The target was the plug gp18 domain-containing protein of the cyanophage Pam3 baseplate, listed under Secundilactobacillus, and the chain shown may be a single domain of it. The binder was a nanobody of 126 residues. Both chains are numbered sequentially from their first residue, so the binder numbers follow no antibody scheme.

Target sequence: MAQYDTIPCDPNQLPYEYTIIFDGKAYTLGFQYNEFSDQITVSISDDDGLIAREPLVLKQPIFQAVHYKDRLPLIELMPIDESGNEIEVNIDNLNLTVEIADTSTDLTDVGDDDG

Starting binder sequence: QVQLQESGGGLVQAGGSLTLSCAVSGLTSNINVMGWFRQAPGKEREFVAAIILVDGRTYYTDSVKGRFTISRDNAKNTVFLQMNSLKPEDTAVYYCAAGRYFVRNGGNYELEDDYWGQGTQVTVSS

Predicted complex (target, then binder):
Amino acid sequence: MAQYDTIPCDPNQLPYEYTIIFDGKAYTLGFQYNEFSDQITVSISDDDGLIAREPLVLKQPIFQAVHYKDRLPLIELMPIDESGNEIEVNIDNLNLTVEIADTSTDLTDVGDDDG
Amino acid sequence: QVQLQESGGGLVQAGGSLTLSCAVSGLTSNINVMGWFRQAPGKEREFVAAIILVDGRTYYTDSVKGRFTISRDNAKNTVFLQMNSLKPEDTAVYYCAAGRYFVRNGGNYELEDDYWGQGTQVTVSS
Repeated sequence: MAQYDTIPCDPNQLPYEYTIIFDGKAYTLGFQYNEFSDQITVSISDDDGLIAREPLVLKQPIFQAVHYKDRLPLIELMPIDESGNEIEVNIDNLNLTVEIADTSTDLTDVGDDDG
Repeated sequence: QVQLQESGGGLVQAGGSLTLSCAVSGLTSNINVMGWFRQAPGKEREFVAAIILVDGRTYYTDSVKGRFTISRDNAKNTVFLQMNSLKPEDTAVYYCAAGRYFVRNGGNYELEDDYWGQGTQVTVSS
């Protein structure tokens, strides 16, 4: 259900960016639409520039470090669909049935729940 | 509840200076940006300046760059707008605003999840 905070991504504003705070540090999240792949991509930057860019994929966390990371924040963001009926993230369903959830609270809470 | 209180407005001669203050009370845990907007009679409200609270990075609309300075008092959640070299075109109601997201879309700057003060009048006589 809607137990997560969400972060905004308005498909009618693409491309755009905004400043967001993770772990007491300011980052820039940027959002773009790729017409050829029909994908929305998200980028994260700090003062030194671009850190990562990834497509938004339903139920797949973004910006996950494979190993120890110095530049990425300790967060989990994931596109989720509360309806259970969507199969992808696209410009028609984002900010409607699909939202980008901040599931970082699950990182701290879910450690007890086997989830 | 979040409350924003502006002070420091008034009447000033062209070329003069004025300092606006904005204090936040209530809830501040998810406030990440504070800024100033202004609205002249018969016009839409426009962005003036913003400061990112965690690192002090600042942003300004082009018409005020070099004349206005936004700053903050870290201990008190208070933000200031120093306005120098004032012009009659700066006459407006100035609003303090606070928000969670500072959005940039081309040349447009906006706040989202935002809170607003009541405004303070600045009048610059020619």

The site lay mainly along the target strand running from Tyr16 to Ile21, with Ala26 on a neighbouring strand and Pro8, Gln13 and Asp47 in the surrounding loops. It was therefore a mixed surface: greasy and aromatic in the middle, with acidic residues, Glu17 and Asp47, among the polar ones. The starting nanobody met it largely through CDR3. Val103 lay against target Tyr16 and Tyr18, Tyr101 against Pro8 and Tyr18, and Arg104 formed a salt bridge with Glu17. CDR2 added Ile52 on Thr19, Val54 on Ile21, Gly24 and Ala26, and a salt bridge from Arg57 to Asp47, while Asn32 of CDR1 rested on Ile21. Every structure and every outcome described here was computed, not measured: mutants were judged by how well their modelled complexes with the target scored. Each mutant was built on the current lead, meaning the best design up to that point.

The first mutant combined p.Asn30Ser in CDR1 with p.Val103Phe in CDR3. Asn30 had made no steady contact with the target, whereas Val103 had covered target Tyr16 and Tyr18. The binder bearing both substitutions was predicted to engage the target more tightly than the starting design did, and both were carried forward. Ser30 still touched nothing consistently. Phe103 kept both tyrosines and reached Pro8 as well, probably because a larger aromatic side chain covers more of this greasy patch. The pair was not separated, so the gain cannot be assigned to either change.

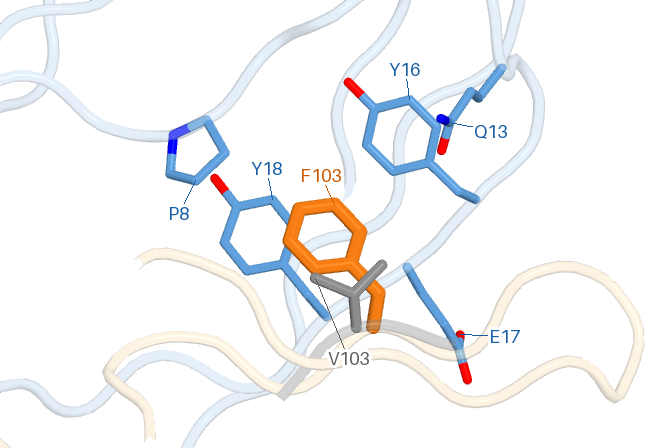
Close-up of p.Val103Phe, with the old side chain in gray, the new one in orange and target residues Pro8, Gln13, Tyr16, Glu17 and Tyr18 in blue. Each close-up shows one of several predicted models, with close polar atoms joined by dashes; the text follows the consensus of the predictions, so the two can differ.

The next mutant carried p.Arg100Ala and p.Tyr101Lys, adjacent in CDR3. In the current lead Arg100 made only slight contact with target Asp5 and Thr19, while Tyr101 lay on Pro8, Tyr18 and Ile20. Together, p.Arg100Ala and p.Tyr101Lys were predicted to disfavor complex formation strongly, and neither was kept. The model offered no trustworthy placement for either new residue. A plausible reason is that lysine put a charge where an aromatic ring had met a mostly nonpolar surface, although the pair alone could not show which substitution mattered.

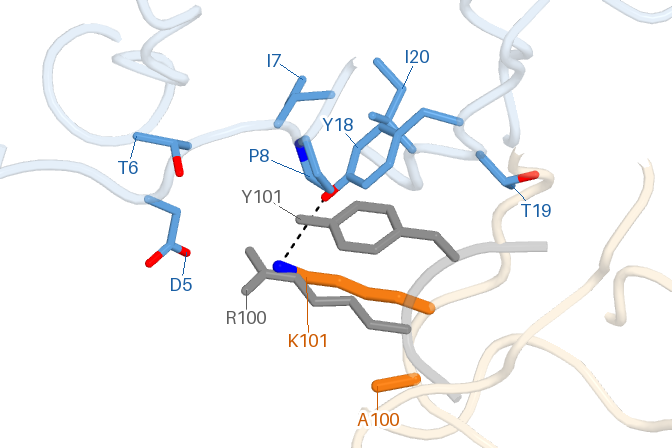
Close-up of p.Arg100Ala and p.Tyr101Lys with target residues Asp5, Thr6, Ile7, Pro8, Tyr18, Thr19 and Ile20.

In CDR2, p.Asp55Leu replaced an acidic residue that sat near target Asp47, a pairing of like charges. Entry for the p.Asp55Leu variant of this binder. Verdict: by prediction, a severely impaired binder. The current lead was retained. Removing a like charge might have been expected to help, and no reliable pose was available for Leu55, so the contacts do not explain this result.

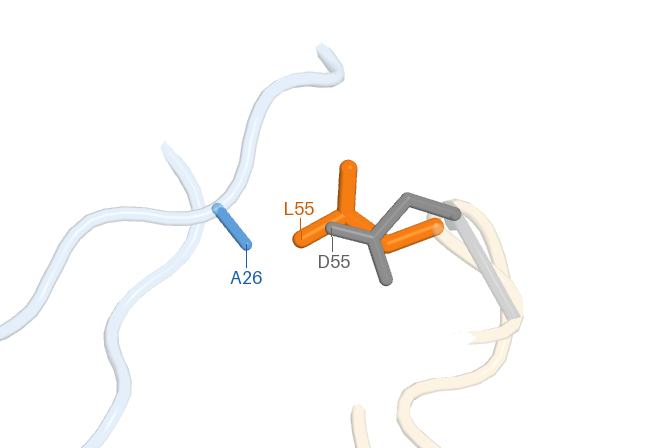
Close-up of p.Asp55Leu, laid onto the pose of the earlier design, with target residue Ala26.

The substitution p.Tyr59Arg fell at the end of CDR2, where Tyr59 grazed target Thr19 and did little else. The binder bearing p.Tyr59Arg was predicted to engage the target far less tightly than the current lead did, and it was set aside. Arg59 found no steady partner, and Arg104, elsewhere in the interface, lost its hydrogen bonds to target Thr19 and Thr28. Exchanging an aromatic side chain for a charged one may have disturbed the surroundings, since the slight contact lost at position 59 seems too small to account for so large a drop.

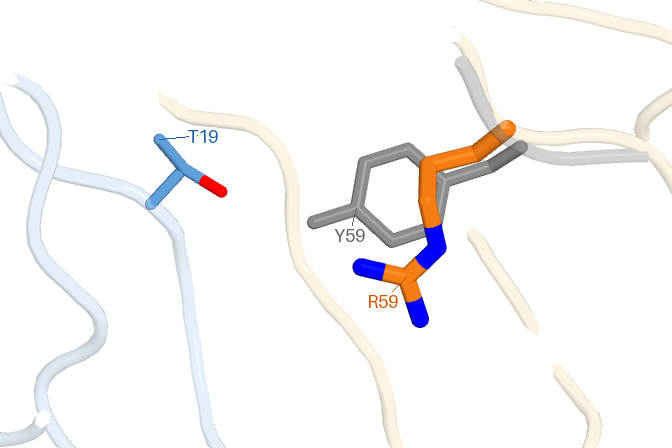
Close-up of p.Tyr59Arg with target residue Thr19.

In CDR1, p.Asn32Lys altered a residue that rested on target Ile21. p.Asn32Lys was predicted to disfavor complex formation by a wide margin, and Asn32 was retained. Lys32 could not be placed with any confidence. The likely difficulty was a positive charge set against an aliphatic side chain that could offer it no partner.

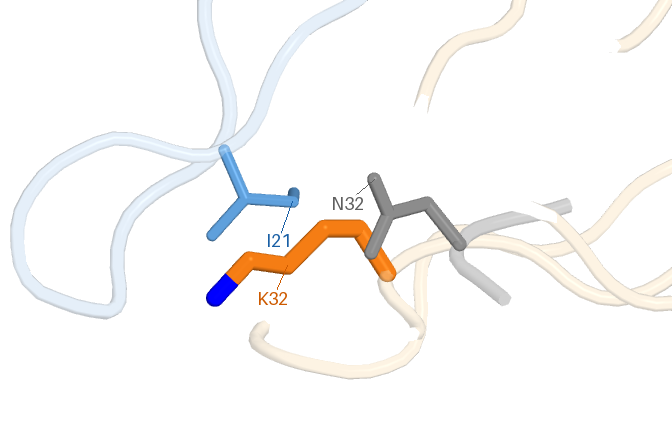
Close-up of p.Asn32Lys with target residue Ile21.

Position 100 was then changed alone, by p.Arg100Gly. As before, Arg100 in the current lead had only a loose hold on target Asp5 and Thr19. Entry for the p.Arg100Gly variant of this binder. Verdict: an equivalent binder, as far as the prediction could tell. The substitution was not carried forward. Gly100 made no steady contact, but Arg104 now lay against target Tyr18, and the side chain of Asn105 gained a hydrogen bond to the backbone of Gln13. The arginine had contributed little contact here, which probably explains why its removal cost so little.

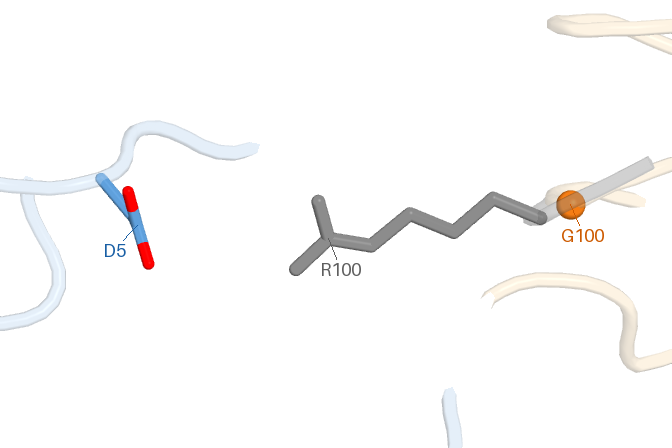
Close-up of p.Arg100Gly with target residue Asp5.

The following mutant joined p.Tyr101Asn to p.Arg104Val. Tyr101 covered Pro8, Tyr18 and Ile20 of the target. Arg104 paired with Glu17 through both its backbone and a salt bridge, and hydrogen-bonded to Thr19 and Thr28. The binder bearing p.Tyr101Asn and p.Arg104Val was predicted to engage the target much less tightly than the current lead did, and both substitutions were dropped. Neither new residue had a dependable modelled position. Valine cannot form a salt bridge with Glu17, and asparagine is smaller and more polar than tyrosine; either loss, or both, could lie behind the result.

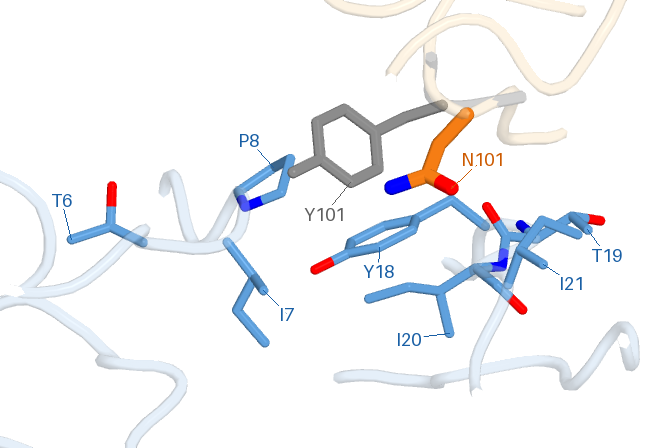
Close-up of p.Tyr101Asn, laid onto the pose of the earlier design, with target residues Thr6, Ile7, Pro8, Tyr18, Thr19, Ile20 and Ile21.

Next came p.Phe102Asn with p.Phe103Ile. Phe102 met target Thr19 through a hydrogen bond between the two backbones, while Phe103 covered Pro8, Tyr16 and Tyr18 with its ring. The combination of p.Phe102Asn and p.Phe103Ile was predicted to disfavor complex formation strongly, so both phenylalanines stayed. No convincing pose was found for the new residues. Isoleucine is nonpolar but lacks an aromatic ring, which may have mattered against the target's tyrosines, though the contribution of Asn102 could not be separated.

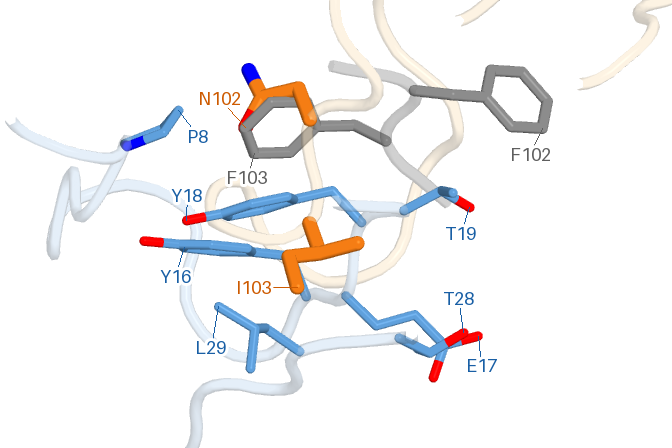
Close-up of p.Phe102Asn and p.Phe103Ile, laid onto the pose of the earlier design, with target residues Pro8, Tyr16, Glu17, Tyr18, Thr19, Thr28 and Leu29.

A single substitution, p.Tyr101Arg, then tested the tyrosine that lay on target Pro8, Tyr18 and Ile20. Entry for the p.Tyr101Arg variant of this binder. Verdict: by prediction, a greatly impaired binder. Tyr101 was kept. Arg101 had no confident placement. Because nothing else had changed, the loss could be traced to this position, and the likeliest reason is that a charged side chain suits this largely nonpolar patch poorly.

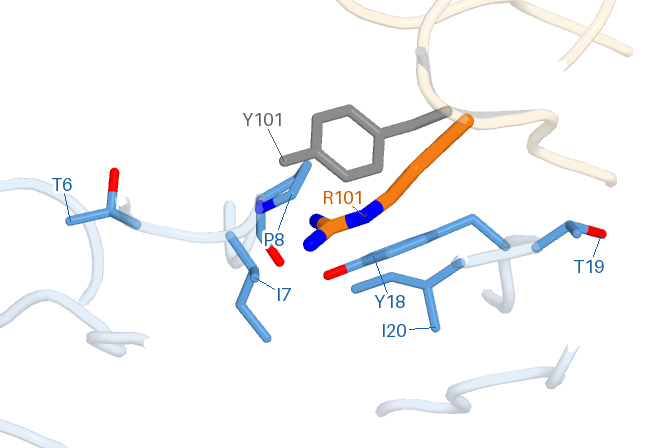
Close-up of p.Tyr101Arg, laid onto the pose of the earlier design, with target residues Thr6, Ile7, Pro8, Tyr18, Thr19 and Ile20.

The same tyrosine was changed again in a mutant with p.Tyr101Glu and p.Arg104Ala. The contacts at stake were those of Tyr101 with target Pro8, Tyr18 and Ile20, and those of Arg104 with Glu17, Thr19 and Thr28. The binder bearing p.Tyr101Glu and p.Arg104Ala was predicted to engage the target far less tightly than the current lead did, and neither substitution was kept. The model gave no secure position for Glu101 or Ala104. Glutamate brought a negative charge to the nonpolar patch, while alanine removed the charge that had answered Glu17. Both changes were plausible causes, and their shares remained unknown.

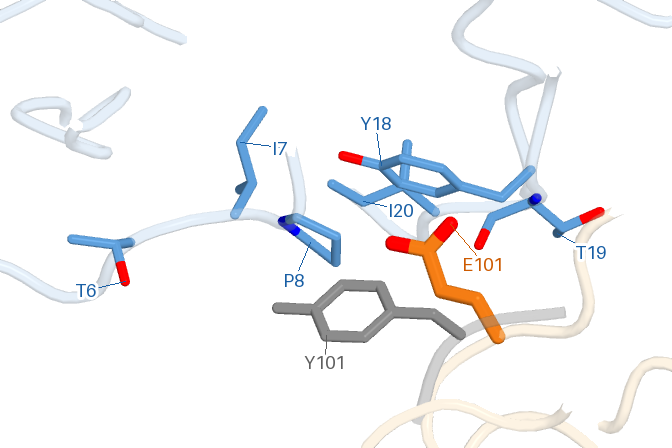
Close-up of p.Tyr101Glu, laid onto the pose of the earlier design, with target residues Thr6, Ile7, Pro8, Tyr18, Thr19 and Ile20.

Another CDR3 pair was p.Tyr101Pro with p.Asn105Gly. Tyr101 held its place on Pro8, Tyr18 and Ile20, and Asn105 hydrogen-bonded to target Gln13 while lying against Tyr16. Together, p.Tyr101Pro and p.Asn105Gly were predicted to disfavor complex formation markedly, and the current lead stood. Neither replacement could be positioned reliably. Proline has no aromatic ring and glycine has no side chain to offer Gln13 or Tyr16, so contact was probably lost at both positions.

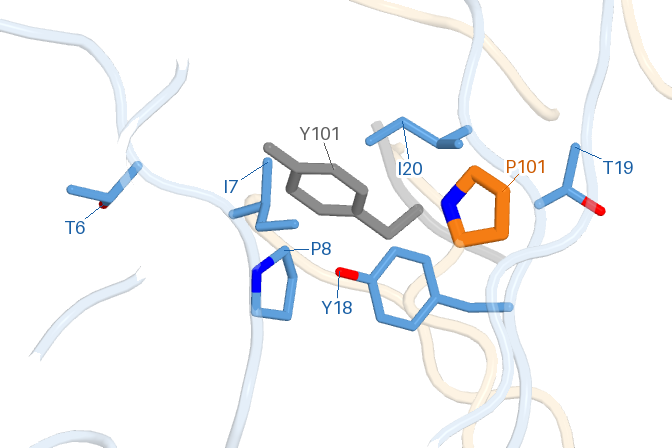
Close-up of p.Tyr101Pro, laid onto the pose of the earlier design, with target residues Thr6, Ile7, Pro8, Tyr18, Thr19 and Ile20.

Position 105 was next changed on its own, by p.Asn105Tyr, where the asparagine had hydrogen-bonded to target Gln13 and rested on Tyr16. Entry for the p.Asn105Tyr variant of this binder. Verdict: an improved binder, by prediction. Tyr105 was carried forward into the new current lead. The hydrogen bond to Gln13 disappeared, but the tyrosine lay against both Gln13 and Tyr16, and Arg104 came to rest on Tyr18. The broader aromatic surface probably more than repaid the lost polar contact.

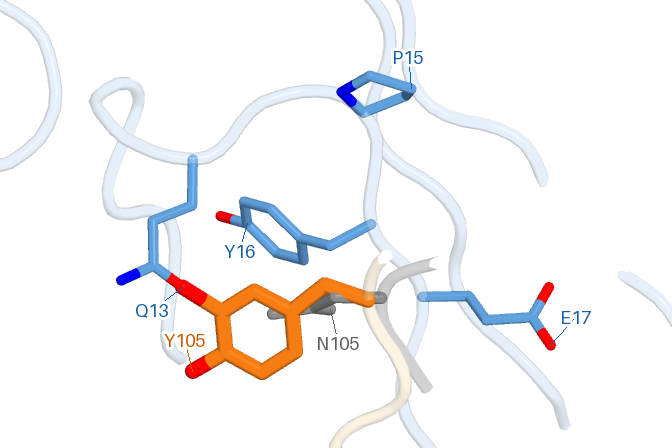
Close-up of p.Asn105Tyr with target residues Gln13, Pro15, Tyr16 and Glu17.

The mutant that followed paired p.Arg104Lys with p.Tyr105Trp. Arg104 now lay on target Glu17 and Tyr18, besides its backbone bond and salt bridge to Glu17 and its hydrogen bonds to Thr19 and Thr28; Tyr105 covered Gln13 and Tyr16. The binder bearing p.Arg104Lys and p.Tyr105Trp was predicted to engage the target less tightly than the current lead did, and it was not adopted. Trp105 touched the same residues as the tyrosine had. Lys104 kept the backbone bond to Glu17 and lay against that residue, but the salt bridge, the threonine hydrogen bonds and the contact with Tyr18 were gone. The contacts thus pointed towards the lysine, which has fewer hydrogen-bonding groups than arginine, without excluding a cost from tryptophan.

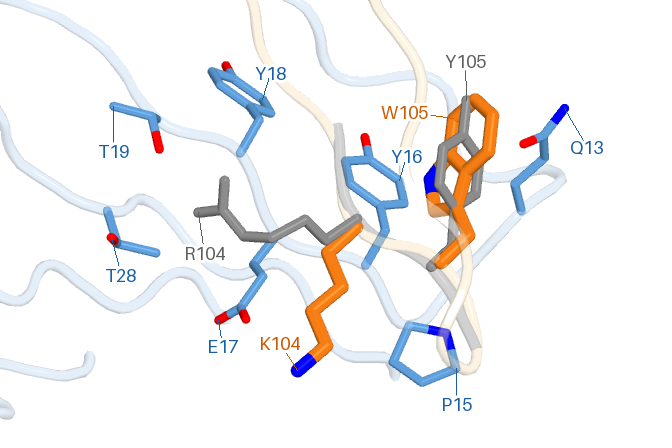
Close-up of p.Arg104Lys and p.Tyr105Trp with target residues Gln13, Pro15, Tyr16, Glu17, Tyr18, Thr19 and Thr28.

In CDR2, p.Ile52Leu exchanged one aliphatic side chain for another of the same size, at a position lying on target Thr19. p.Ile52Leu was predicted to disfavor complex formation, and Ile52 was retained. Leu52 still lay on Thr19, but the neighbourhood shifted: Val54 gained Ile21 and lost Ala26, while Arg104 lost its contact with Tyr18 and its hydrogen bond to Thr19. The different branching of leucine may have altered the local fit.

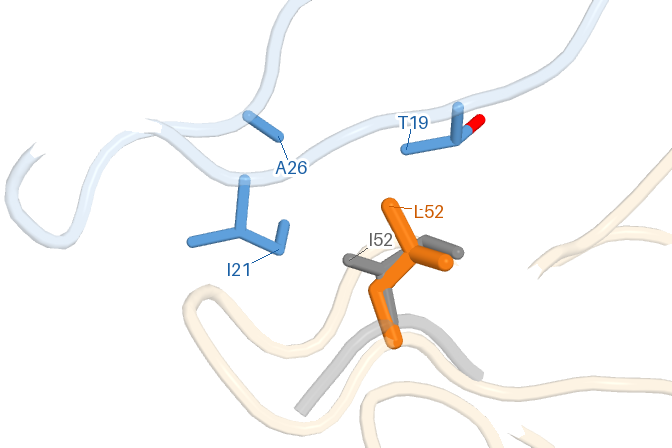
Close-up of p.Ile52Leu with target residues Thr19, Ile21 and Ala26.

A further mutant combined p.Thr28Tyr in CDR1 with p.Arg57Lys in CDR2. The binder's Thr28 had no steady contact with the target, whereas Arg57 formed a salt bridge with Asp47. Entry for the variant of this binder with p.Thr28Tyr and p.Arg57Lys. Verdict: an equivalent binder, by prediction. Neither substitution was carried forward. Tyr28 and Lys57 both lacked steady contacts, although Val54 gained one with target Ile21. The salt bridge at this edge was apparently worth little, or its loss was offset elsewhere.

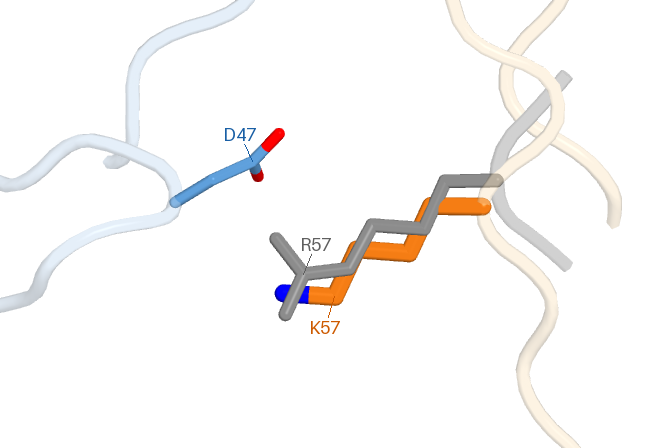
Close-up of p.Arg57Lys with target residue Asp47.

Two CDR3 positions were then altered by p.Phe102Leu and p.Gly107Asp. Phe102 joined its backbone to that of target Thr19, and Gly107 had no steady contact. The binder bearing p.Phe102Leu and p.Gly107Asp was predicted to engage the target more tightly than the current lead did, and both substitutions were carried forward. Leu102 preserved the backbone bond, as might be expected of a contact that does not involve the side chain, and Asp107 still touched nothing steadily. Val54 gained Ile21, but Arg104 lost its contact with Tyr18 and its hydrogen bond to Thr19. This mixed balance does not explain the gain, which belongs to the pair.

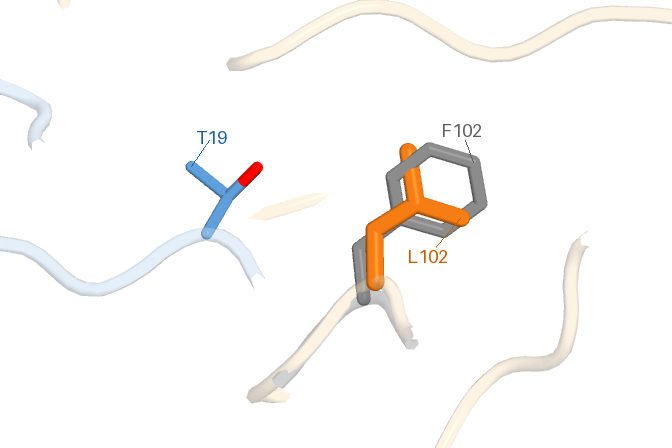
Close-up of p.Phe102Leu with target residue Thr19.

The next mutant carried p.Ile31Val in CDR1 and p.Arg100Lys in CDR3. Ile31 had no steady contact, and Arg100 only brushed target Thr19. Together, p.Ile31Val and p.Arg100Lys were predicted to leave complex formation essentially unaffected, and the current lead was unchanged. Neither Val31 nor Lys100 made a steady contact. Tyr59 now lay on Thr19, and the backbone of Leu102 gained a further hydrogen bond to that residue. Both substitutions were conservative and fell where little contact existed, which probably accounts for the small effect.

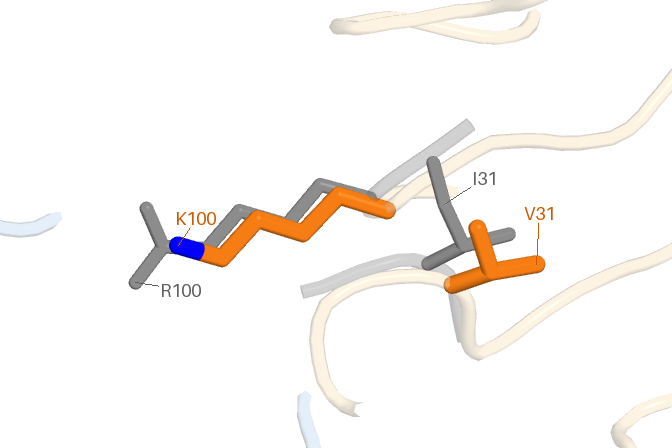
Close-up of p.Ile31Val and p.Arg100Lys, with no target residue close enough to be drawn.

The last mutant joined p.Phe103Val to p.Tyr105Asn. Phe103 covered target Pro8, Tyr16 and Tyr18, and Tyr105 covered Gln13 and Tyr16. Entry for the variant of this binder with p.Phe103Val and p.Tyr105Asn. Verdict: by prediction, a severely impaired binder. Neither substitution was accepted. Val103 kept the tyrosines but lost Pro8, and the side chain of Asn105 hydrogen-bonded to the backbone of Gln13 while still resting on Tyr16. The loss of two aromatic side chains at once probably reduced the nonpolar cover, with the share of each unresolved.

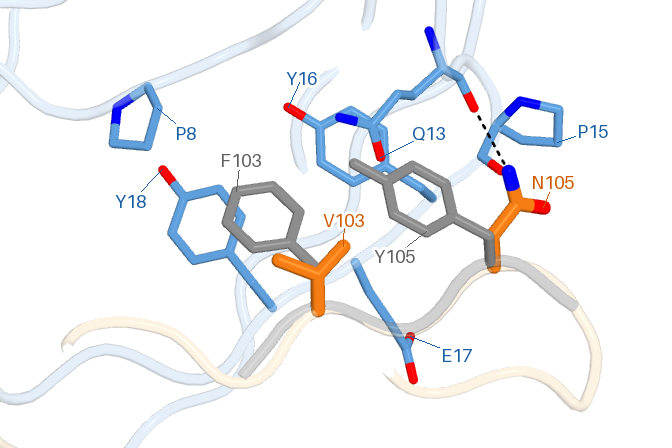
Close-up of p.Phe103Val and p.Tyr105Asn with target residues Pro8, Gln13, Pro15, Tyr16, Glu17 and Tyr18.

The best design overall was therefore the one that carried p.Asn30Ser, p.Phe102Leu, p.Val103Phe, p.Asn105Tyr and p.Gly107Asp relative to the start. It was predicted to bind far better than the starting nanobody, through an interface modelled with confidence.

Final binder sequence: QVQLQESGGGLVQAGGSLTLSCAVSGLTSSINVMGWFRQAPGKEREFVAAIILVDGRTYYTDSVKGRFTISRDNAKNTVFLQMNSLKPEDTAVYYCAAGRYLFRYGDNYELEDDYWGQGTQVTVSS

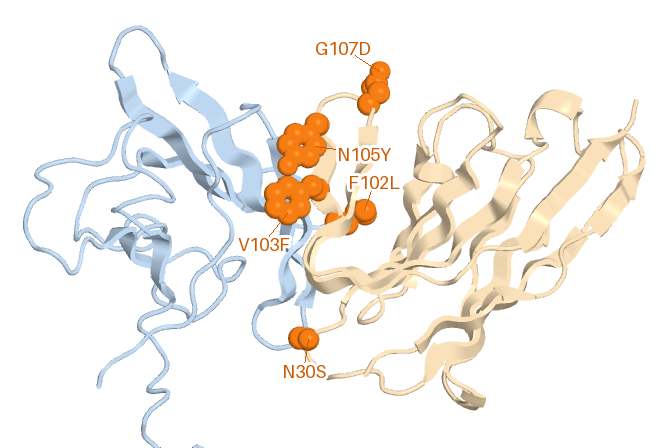
The whole final complex, with the target in pale blue, the binder in pale orange and the side chains that differ from the start shown as orange spheres.

Taken together, the predictions favored a binder that laid aromatic side chains from CDR3 over the target's Pro8, Gln13, Tyr16, Tyr18 and Ile20. Position 101 called for tyrosine: arginine alone was heavily penalized there, and lysine, asparagine, glutamate and proline all failed in company with other changes. Other aromatic residues were not tried at that position. Position 103 appeared to want phenylalanine, since valine and isoleucine fared badly, though always alongside a second substitution. At position 105 tyrosine surpassed asparagine in a direct comparison, while tryptophan was tested only together with p.Arg104Lys.

Beside this aromatic patch, the predictions favored an arginine at position 104 to answer target Glu17. Lysine, valine and alanine all accompanied losses there, but never alone. Position 102 served through its backbone bond to Thr19 and accepted leucine in the company of p.Gly107Asp. In CDR1 and CDR2, Asn32 and Ile52 were best left as they were, as were Asp55 and Tyr59, even though the contacts of the last two did not fully show why. Val54, on Ile21 and Gly24, was never varied.

Positions 100 and 57 looked more permissive. Glycine alone at 100 was tolerated, and so were lysine at 100 and lysine at 57, each within a pair. The clearest thing to avoid was a charged side chain facing the nonpolar surface, as p.Tyr101Arg and p.Asn32Lys each showed on their own within these predictions.